Student: What surface does this minibinder cover?

Tutor: It covers a mostly helical face of a DNA-binding protein from Bacteroidota, where leucine, isoleucine and valine lie among charged side chains, many of them glutamates. Every structure and binding effect we discuss is computed rather than measured.

Student: Here is the target: MKQMKDKFFPDSNILLYLIREFQDKKEIAITLLEKSPVISIQVINENINVCHKKFKLPDDTMKTHIEVLFERCHVSQIHKETIEDAISVMVKYKFSYYDSLIIASALETKCKVLYSEDMQHKQNIEIAGKNGIRKLTFINPFL

And the starting binder: MRFRRLRRLLLRFFYSLMSRFIGDPERLRRRARELERKFERVARRPGATESTVFRTMMREMDRILREERRR

Folding the sequences together gives this model.
């Protein structure tokens, strides 16, 4: 079987480089978004929160950024099972709950890679799922 | 026109990002027309897809932003 559907999940901060002014890391974010990554509603929530509270962007800029994310990404929902998986990740690996929620979404959507600047580059994680062991590798795309 | 939904989104994105740097409405409109002309050329290319058009146009927006930064 050829590699045909290797899915990947960019962390919230990578997507924010699309709207940050004068950022050299924007090229990587564009390249990742071109490939129609998987993200979750939690990533959308975090992008909204950062745009609003930290960057203090005008409403239209924030809304348009979110529209780009919905247009270019496969946005997964968060279900009871996602929360249960997040708790399992948090307990096993000692990540924060919200990082664990993103990791759980990446695992549930069968992503092979989570792109993150802040997580440990090349760390491998696993959890038991209904259909066997699910694996995920963290990659820092800027290294 | 191919990729009409993408075109509308990218133009809205352009205006929302660039209005903060290009205070002159005439210059902003000129840059928007440049972007539109590029979109039309890119969208007509054989083999163009939404993904390749998205990538190319986002790079063009970044190029315009960097040019405006140097002014």
């Amino acid at each position: 079987m050829k590699q045909m559907k290797d899915k990947f999940f960019p962390d919230s901060n990578i997507l924010l480089y699309l709207i940050r002014e004068f950022q050299d890391k924007k090229e990587i974010a564009i390249t990742l978004l071109e490939k129609s990554p998987v993200i979750s509603i939690q990533v959308i929530n975090e992008n909204i929160n950062v745009c609003h509270k930290k960057f203090k962007l005008p409403d239209d800029t924030m809304k348009t950024h979110i529209e780009v994310l919905f247009e270019r990404c496969h946005v997964s929902q968060i279900h009871k099972e996602t929360i249960e998986d997040a708790i399992s990740v948090m307990v096993k690996y000692k990540f924060s709950y919200y990082d664990s929620l993103i990791i759980a979404s990446a695992l549930e959507t069968k992503c092979k890679v989570l792109y993150s600047e802040d997580m440990q580059h090349k760390q491998n994680i696993e959890i038991a799922g209904k259909n066997g062991i699910r694996k995920l590798t963290f990659i820092n795309p800027f290294l | 026109m191919r990729f009409r939904r993408l075109r509308r989104l990218l133009l809205r994105f352009f205006y929302s990002l660039m209005s903060r740097f290009i205070g002159d409405p005439e210059r902003l409109r000129r840059r928007a027309r440049e972007l539109e002309r590029k979109f039309e050329r890119v969208a007509r290319r054989p083999g163009a897809t939404e993904s390749t058009v998205f990538r190319t146009m986002m790079r063009e927006m970044d190029r315009i932003l960097r040019e405006e930064r140097r002014r």

Take Phe21→Leu, Asp62→Glu, Arg66→Met and Arg69→Ala in the binder. Phe21 touches target Glu21 and Phe22, Asp62 pairs with Lys26, Arg66 grazes Gln23 and Asp24, and Arg69 rests on Phe22. Do these substitutions compromise recognition?

Tutor: Yes, predicted recognition is compromised, so the start remains the parent sequence, our best so far. Glu62 keeps the salt bridge and Met66 meets target Gln23, but binder positions 21, 65 and 69 all lose target Phe22. Uncovering that ring may be the cost.

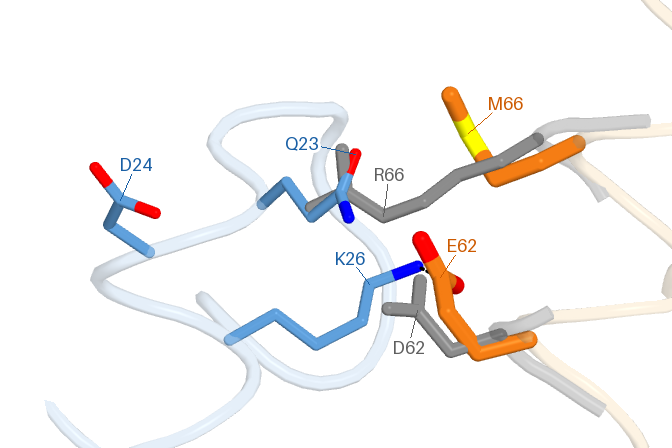
Asp62→Glu and Arg66→Met near target Gln23, Asp24 and Lys26, with old side chains gray, new ones orange and target residues blue. Each close-up shows one of several predicted models, with close polar atoms joined by dashes; the text goes by what most predictions agree on, which may be fewer bonds.

Student: Consider Leu9→Phe, Phe54→Tyr, Leu65→Val and Arg69→Tyr. Leu9 lies against target Glu67, Val68 and Glu71, Phe54 against Leu33, Val68 and Arg72, and the other two against Phe22. Is this variant worth synthesizing for tighter binding?

Tutor: No, it is predicted to bind far worse, with no reliable placement on the target. Larger groups may crowd target Val68, though no single substitution can be blamed.

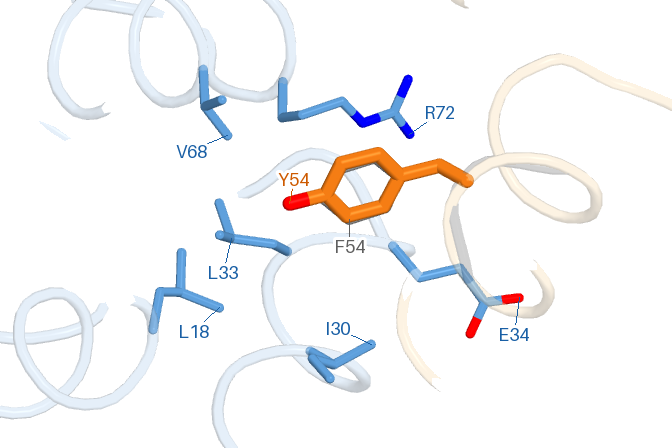
Phe54→Tyr overlaid on the parent's pose, near target Leu33, Val68 and Arg72.

Student: Tell me whether Phe54→His alone, at that same Leu33, Val68 and Arg72 patch, affects binding.

Tutor: It seems to: predicted binding weakens greatly, leaving no trustworthy contacts to inspect. Histidine is smaller and more polar, and probably suits this greasy patch poorly.

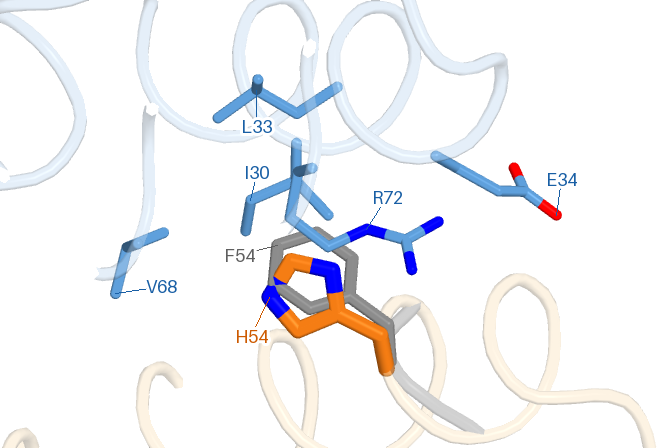
Phe54→His overlaid on the parent's pose, near target Ile30, Leu33 and Val68.

Student: Binder Ser51 hydrogen-bonds to target Arg72 and the Glu34 backbone. Should Ser51→Gly be considered a gain-of-binding variant?

Tutor: Yes, the predicted gain is large, and this becomes the parent sequence. Gly51 only brushes those residues, while binder Phe13 and Met58 now reach target Leu18. Removing the side chain may let the helices settle into packing worth more than the hydrogen bonds.

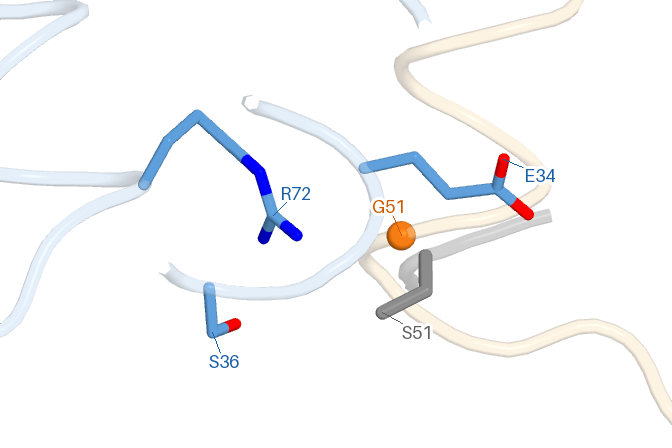
Ser51→Gly beside target Glu34, Ser36 and Arg72.

Student: What about Leu9→Glu, Glu50→Ser, Arg59→Asp and Arg66→Phe? Leu9 touches target Glu67, Val68 and Glu71, Glu50 sits near Glu71, and the arginines pair with Glu27 and Asp24, respectively. Does this variant bind less well than the parent sequence?

Tutor: Yes, far less well in the prediction, with no dependable bound arrangement. Adding acids beside target glutamates while removing two salt-bridging arginines plausibly turns attraction into repulsion.

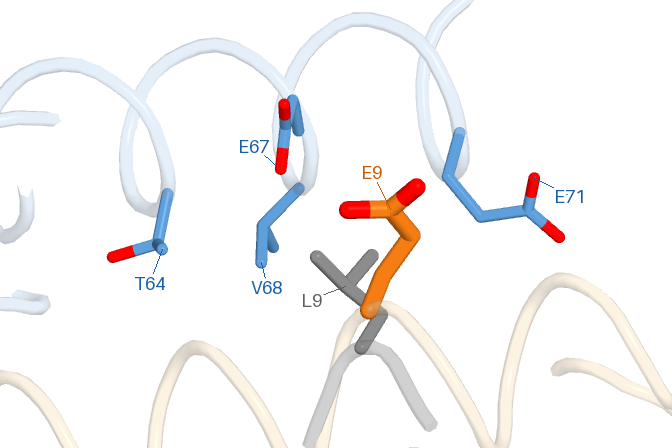
Leu9→Glu among target Glu67, Val68 and Glu71.

Student: Take Arg5→Asn, Leu9→Phe, Phe13→His and Arg55→Lys. Arg5 grazes target Glu71 beside Leu9's patch; Phe13 contacts target Leu18, Ile19, Thr64, His65 and Val68; Arg55 touches target Ile30 and pairs with Glu34. Is recognition compromised?

Tutor: Yes, predicted recognition suffers severely, and the binder's position is uncertain. A polar ring at 13 and extra bulk at 9 could both disturb the hydrophobic center, but their effects aren't separated.

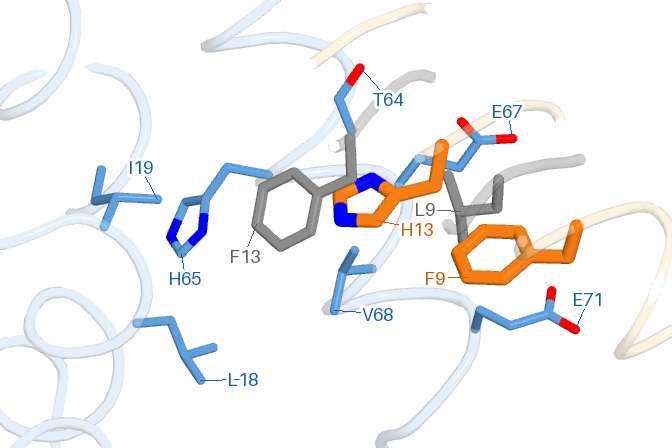
Phe13→His and Leu9→Phe near target Ile19, His65, Val68 and Glu71.

Student: Now Ser16→His, Phe21→Trp, Glu50→Tyr and Asp62→Gln. Ser16 meets target Asp60 and Thr61, Phe21 covers target Glu21 and Phe22, Glu50 neighbors Glu71, and Asp62 pairs with Lys26. Is this worth making if I want tighter binding?

Tutor: No, it is expected to bind much worse. No convincing complex emerges; perhaps the larger rings don't fit, and glutamine cannot keep the salt bridge.

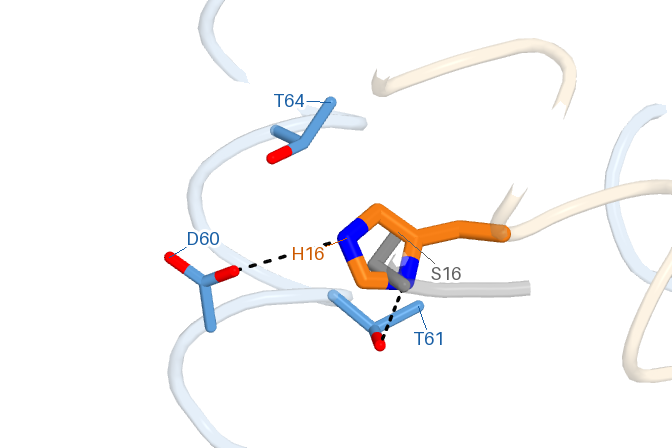
Ser16→His beside target Asp60, Thr61 and Thr64.

Student: Binder Leu6 skims target Glu71, Phe21 covers Glu21 and Phe22, Gly51 brushes Glu34 and Arg72, and Met58 rests on Leu18 and Ile30. Tell me whether Leu6→Gln, Phe21→Ala, Gly51→Asp and Met58→Ile affect binding.

Tutor: They seem to: modelled binding weakens sharply, without a credible pose. Aspartate puts bulk and negative charge near target Glu34, possibly undoing glycine's benefit, though the other substitutions may also contribute.

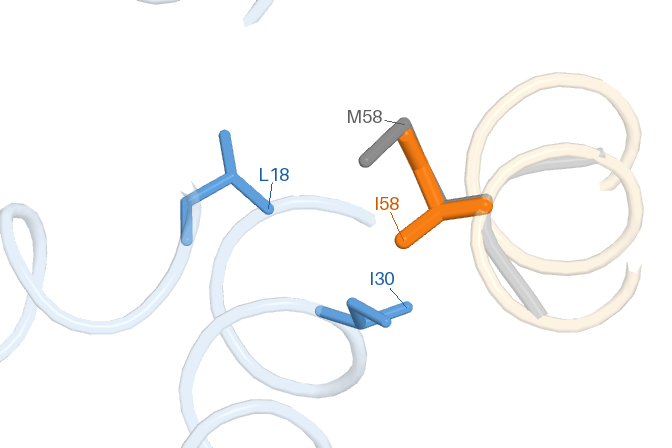
Met58→Ile overlaid on the parent's pose, near target Leu18 and Ile30.

Student: Consider Phe13→Ser, Asp62→Val, Leu65→Met and Arg69→Thr. Phe13 fills the patch around target Ile19 and Val68, Asp62 pairs with Lys26, Leu65 touches Glu21 and Phe22, and Arg69 also meets Phe22. Is this a gain-of-binding variant?

Tutor: No, it shows a large predicted loss. Ser13, Val62 and Met65 make only glancing contacts, Thr69 makes no lasting one, and binder Met58 leaves target Leu18. The lost packing probably outweighs a new salt bridge from binder Glu50 to target Arg72.

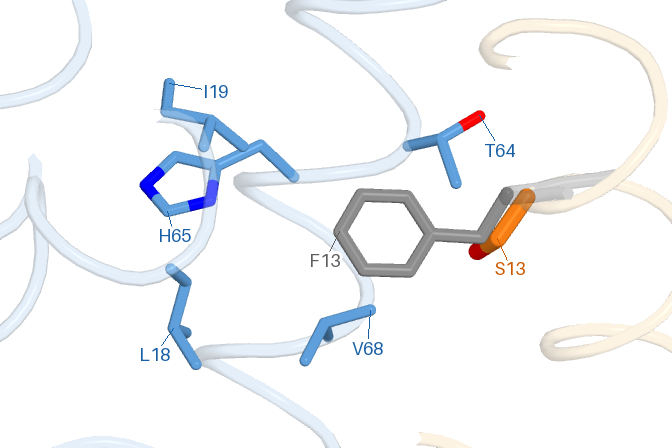
Phe13→Ser near target Leu18, Ile19, Thr64 and Val68.

Student: Phe13→Tyr, Asp62→Ser and Leu65→Gly alter three of those same contacts, joined by Ser16→Ala, where serine meets target Asp60 and Thr61. Does this variant bind less well than the parent sequence?

Tutor: No, it is predicted to bind better, and all four substitutions carry forward. Tyr13 keeps most of the ring's packing and hydrogen-bonds to target His65. Ala16 retains the backbone hydrogen bond to target Thr61, and Ser62 bonds to target Gln23. Gly65 loses contact, and positions 13 and 58 leave target Leu18. The tyrosine hydroxyl may help, but no variant isolates it.

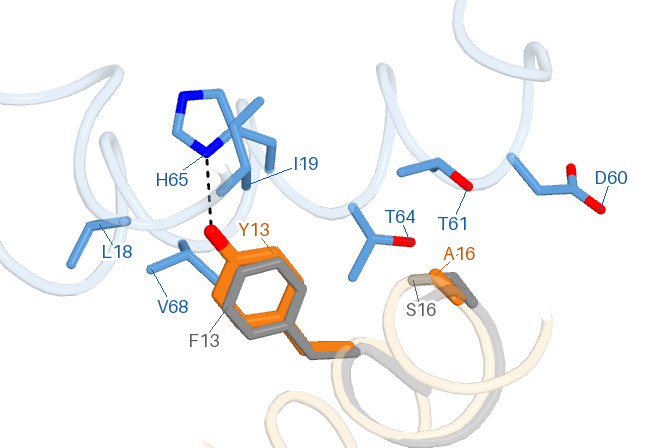
Phe13→Tyr and Ser16→Ala near target Ile19, Thr61, His65 and Val68.

Student: Binder Arg12 and Arg59 pair with target Glu67 and Glu27, while Leu17 and Met58 touch target Ile19 and Ile30, respectively. Do Arg12→Glu, Leu17→Glu, Met58→Pro and Arg59→Lys compromise recognition?

Tutor: Yes, heavily, according to the prediction, which cannot place the binder reliably. Charge reversal, an acid against a hydrophobic residue and proline within a helix are all plausible causes.

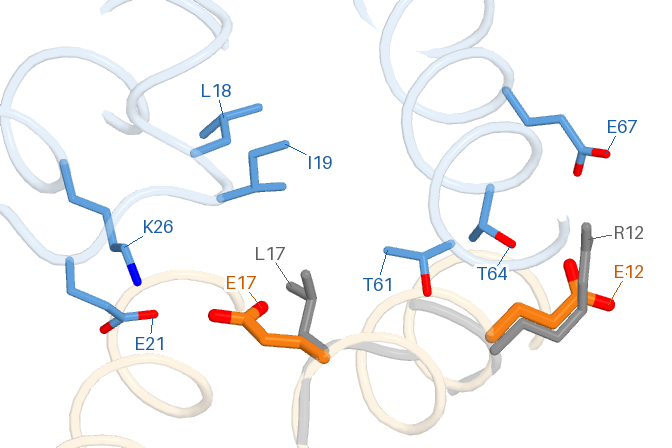
Leu17→Glu and Arg12→Glu overlaid on the parent's pose, near target Ile19 and Glu67.

Student: Binder Ser19 has no consistent target contact. Is Ser19→Arg worth synthesizing for tighter binding?

Tutor: Probably not; predicted binding looks about unchanged, so serine stays. Arg19 forms a salt bridge with target Asp60 and a hydrogen bond with Thr61. The cost of ordering and desolvating a flexible side chain may cancel those gains.

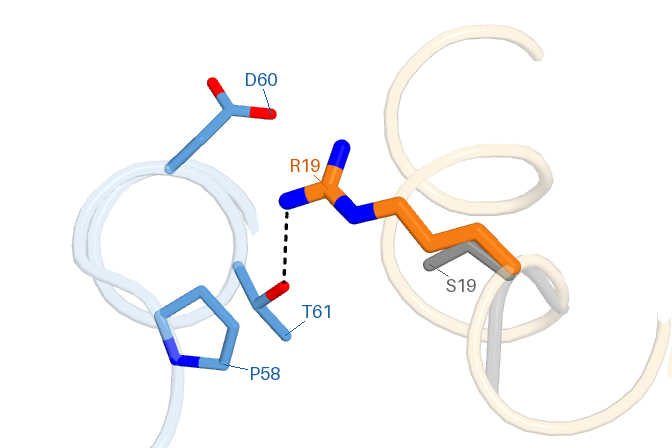
Ser19→Arg near target Pro58, Asp60 and Thr61.

Student: Take Leu9→Gln, Arg12→Met, Phe54→Trp and Arg55→His. Leu9 and Phe54 both contact target Val68, and the arginines pair with target Glu67 and Glu34. Tell me whether binding changes.

Tutor: It seems to: computed binding falls steeply, and the new contacts are uncertain. Losing both arginines probably removes charge pairing, while glutamine and tryptophan may fit the hydrophobic surface poorly.

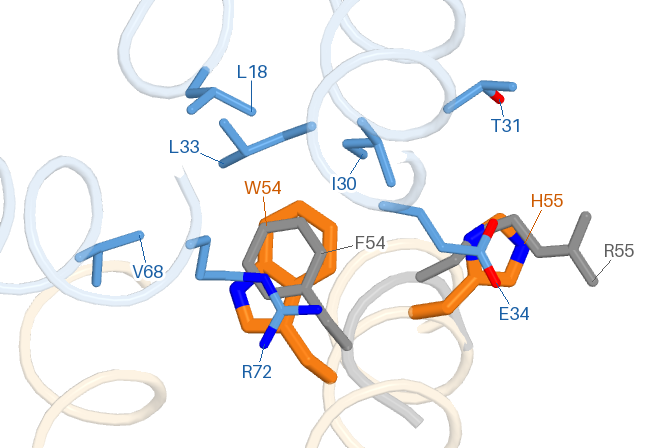
Phe54→Trp and Arg55→His near target Ile30, Leu33, Glu34 and Val68.

Student: Now Leu9→Gln, Arg12→Glu, Tyr13→Trp and Glu50→Lys. The old residues respectively touch target Val68, pair with Glu67, bond to His65 and neighbor Glu71. Should this count as a gain of binding?

Tutor: No, the predicted loss is large, with no well-defined docking. Lysine should suit target Glu71, but repulsion at binder position 12 and disturbed packing at 9 and 13 could overwhelm any benefit.

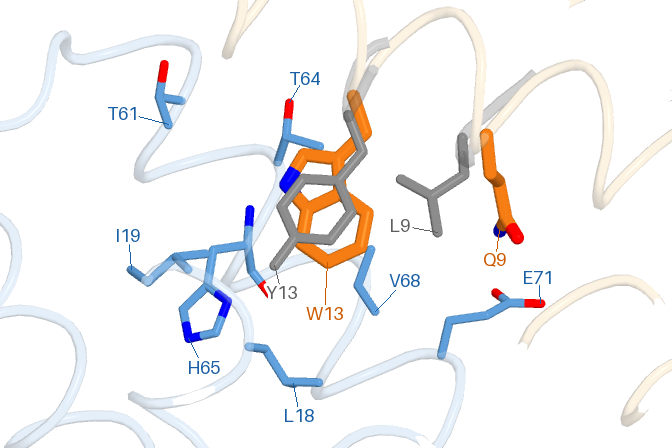
Tyr13→Trp and Leu9→Gln near target Ile19, His65, Val68 and Glu71.

Student: With Leu9→Tyr alone, replacing the leucine against target Glu67, Val68 and Glu71, does the variant bind less well than the parent sequence?

Tutor: Yes, it is predicted to bind far less well. Tyr9 holds no stable target contact. The site probably needs a compact hydrophobic group, consistent with the variants carrying phenylalanine, glutamate or glutamine there.

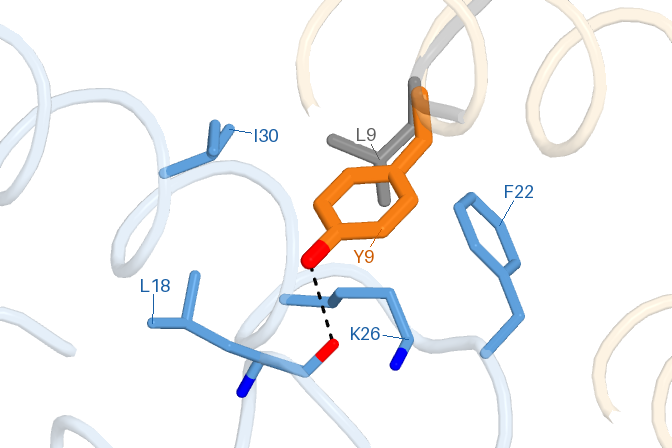
Leu9→Tyr with the parent overlaid on the variant's pose, showing target Leu18, Phe22, Lys26 and Ile30.

Student: Consider Met1→Leu, Phe39→Tyr, Arg45→Glu and Glu50→Arg. The first three, in loops or the second helix, make no persistent target contact; Glu50 sits near the like-charged target Glu71. Is recognition compromised?

Tutor: No, predicted recognition improves, and all four are kept. Arg50 forms a salt bridge with target Glu71, though it lies near positive Arg72. Binder Leu6 gains packing on Glu71 as Arg5 loses its bridge there, and Phe54 trades target Val68 for Ile30. The charge reversal at 50 is a plausible reason, but it isn't isolated.

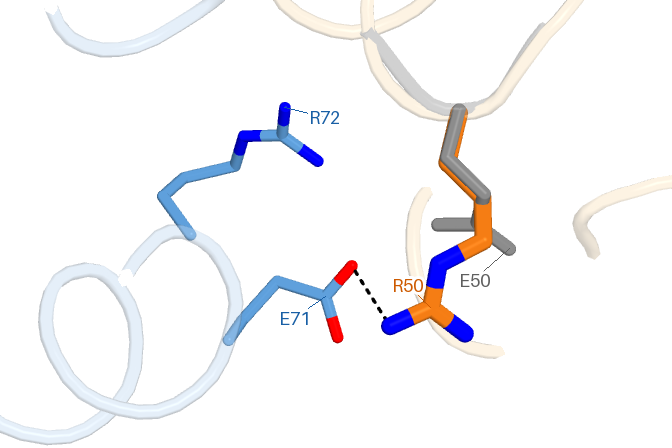
Glu50→Arg beside target Glu71 and Arg72.

Student: Which design is best overall?

Tutor: That one, with a confidently modelled interface and far better predicted binding than the start. It combines those four substitutions with Ser51→Gly, Phe13→Tyr, Ser16→Ala, Asp62→Ser and Leu65→Gly.

Its sequence is: LRFRRLRRLLLRYFYALMSRFIGDPERLRRRARELERKYERVAREPGATRGTVFRTMMREMSRIGREERRR

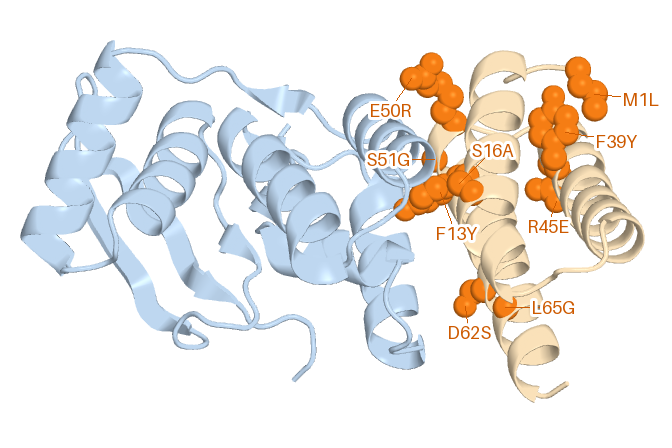
The whole final complex, with the target pale blue, the binder pale orange and side chains that differ from the start as orange spheres.

Student: What does this target want from a binder?

Tutor: The predictions favor a closely fitted hydrophobic center on the binder's first and third helices: Leu9 on target Val68, phenylalanine or tyrosine at 13 by Ile19 and His65, Leu17 on Ile19, and Phe54 and Met58 around Ile30. They also favor glycine at 51. Single substitutions support the choices at 9, 51 and 54; the rest relies on contacts and combined changes.

Around that center, they favor a small residue at 16 and binder arginines at 12, 50, 55 and 59, facing target Glu67, Glu71, Glu34 and Glu27, although an extra salt bridge need not help. They disfavor acids facing those glutamates, rings or polar groups at 9, and histidine at 54. Variants with serine, histidine or tryptophan at 13, or larger rings at 54, also fare poorly.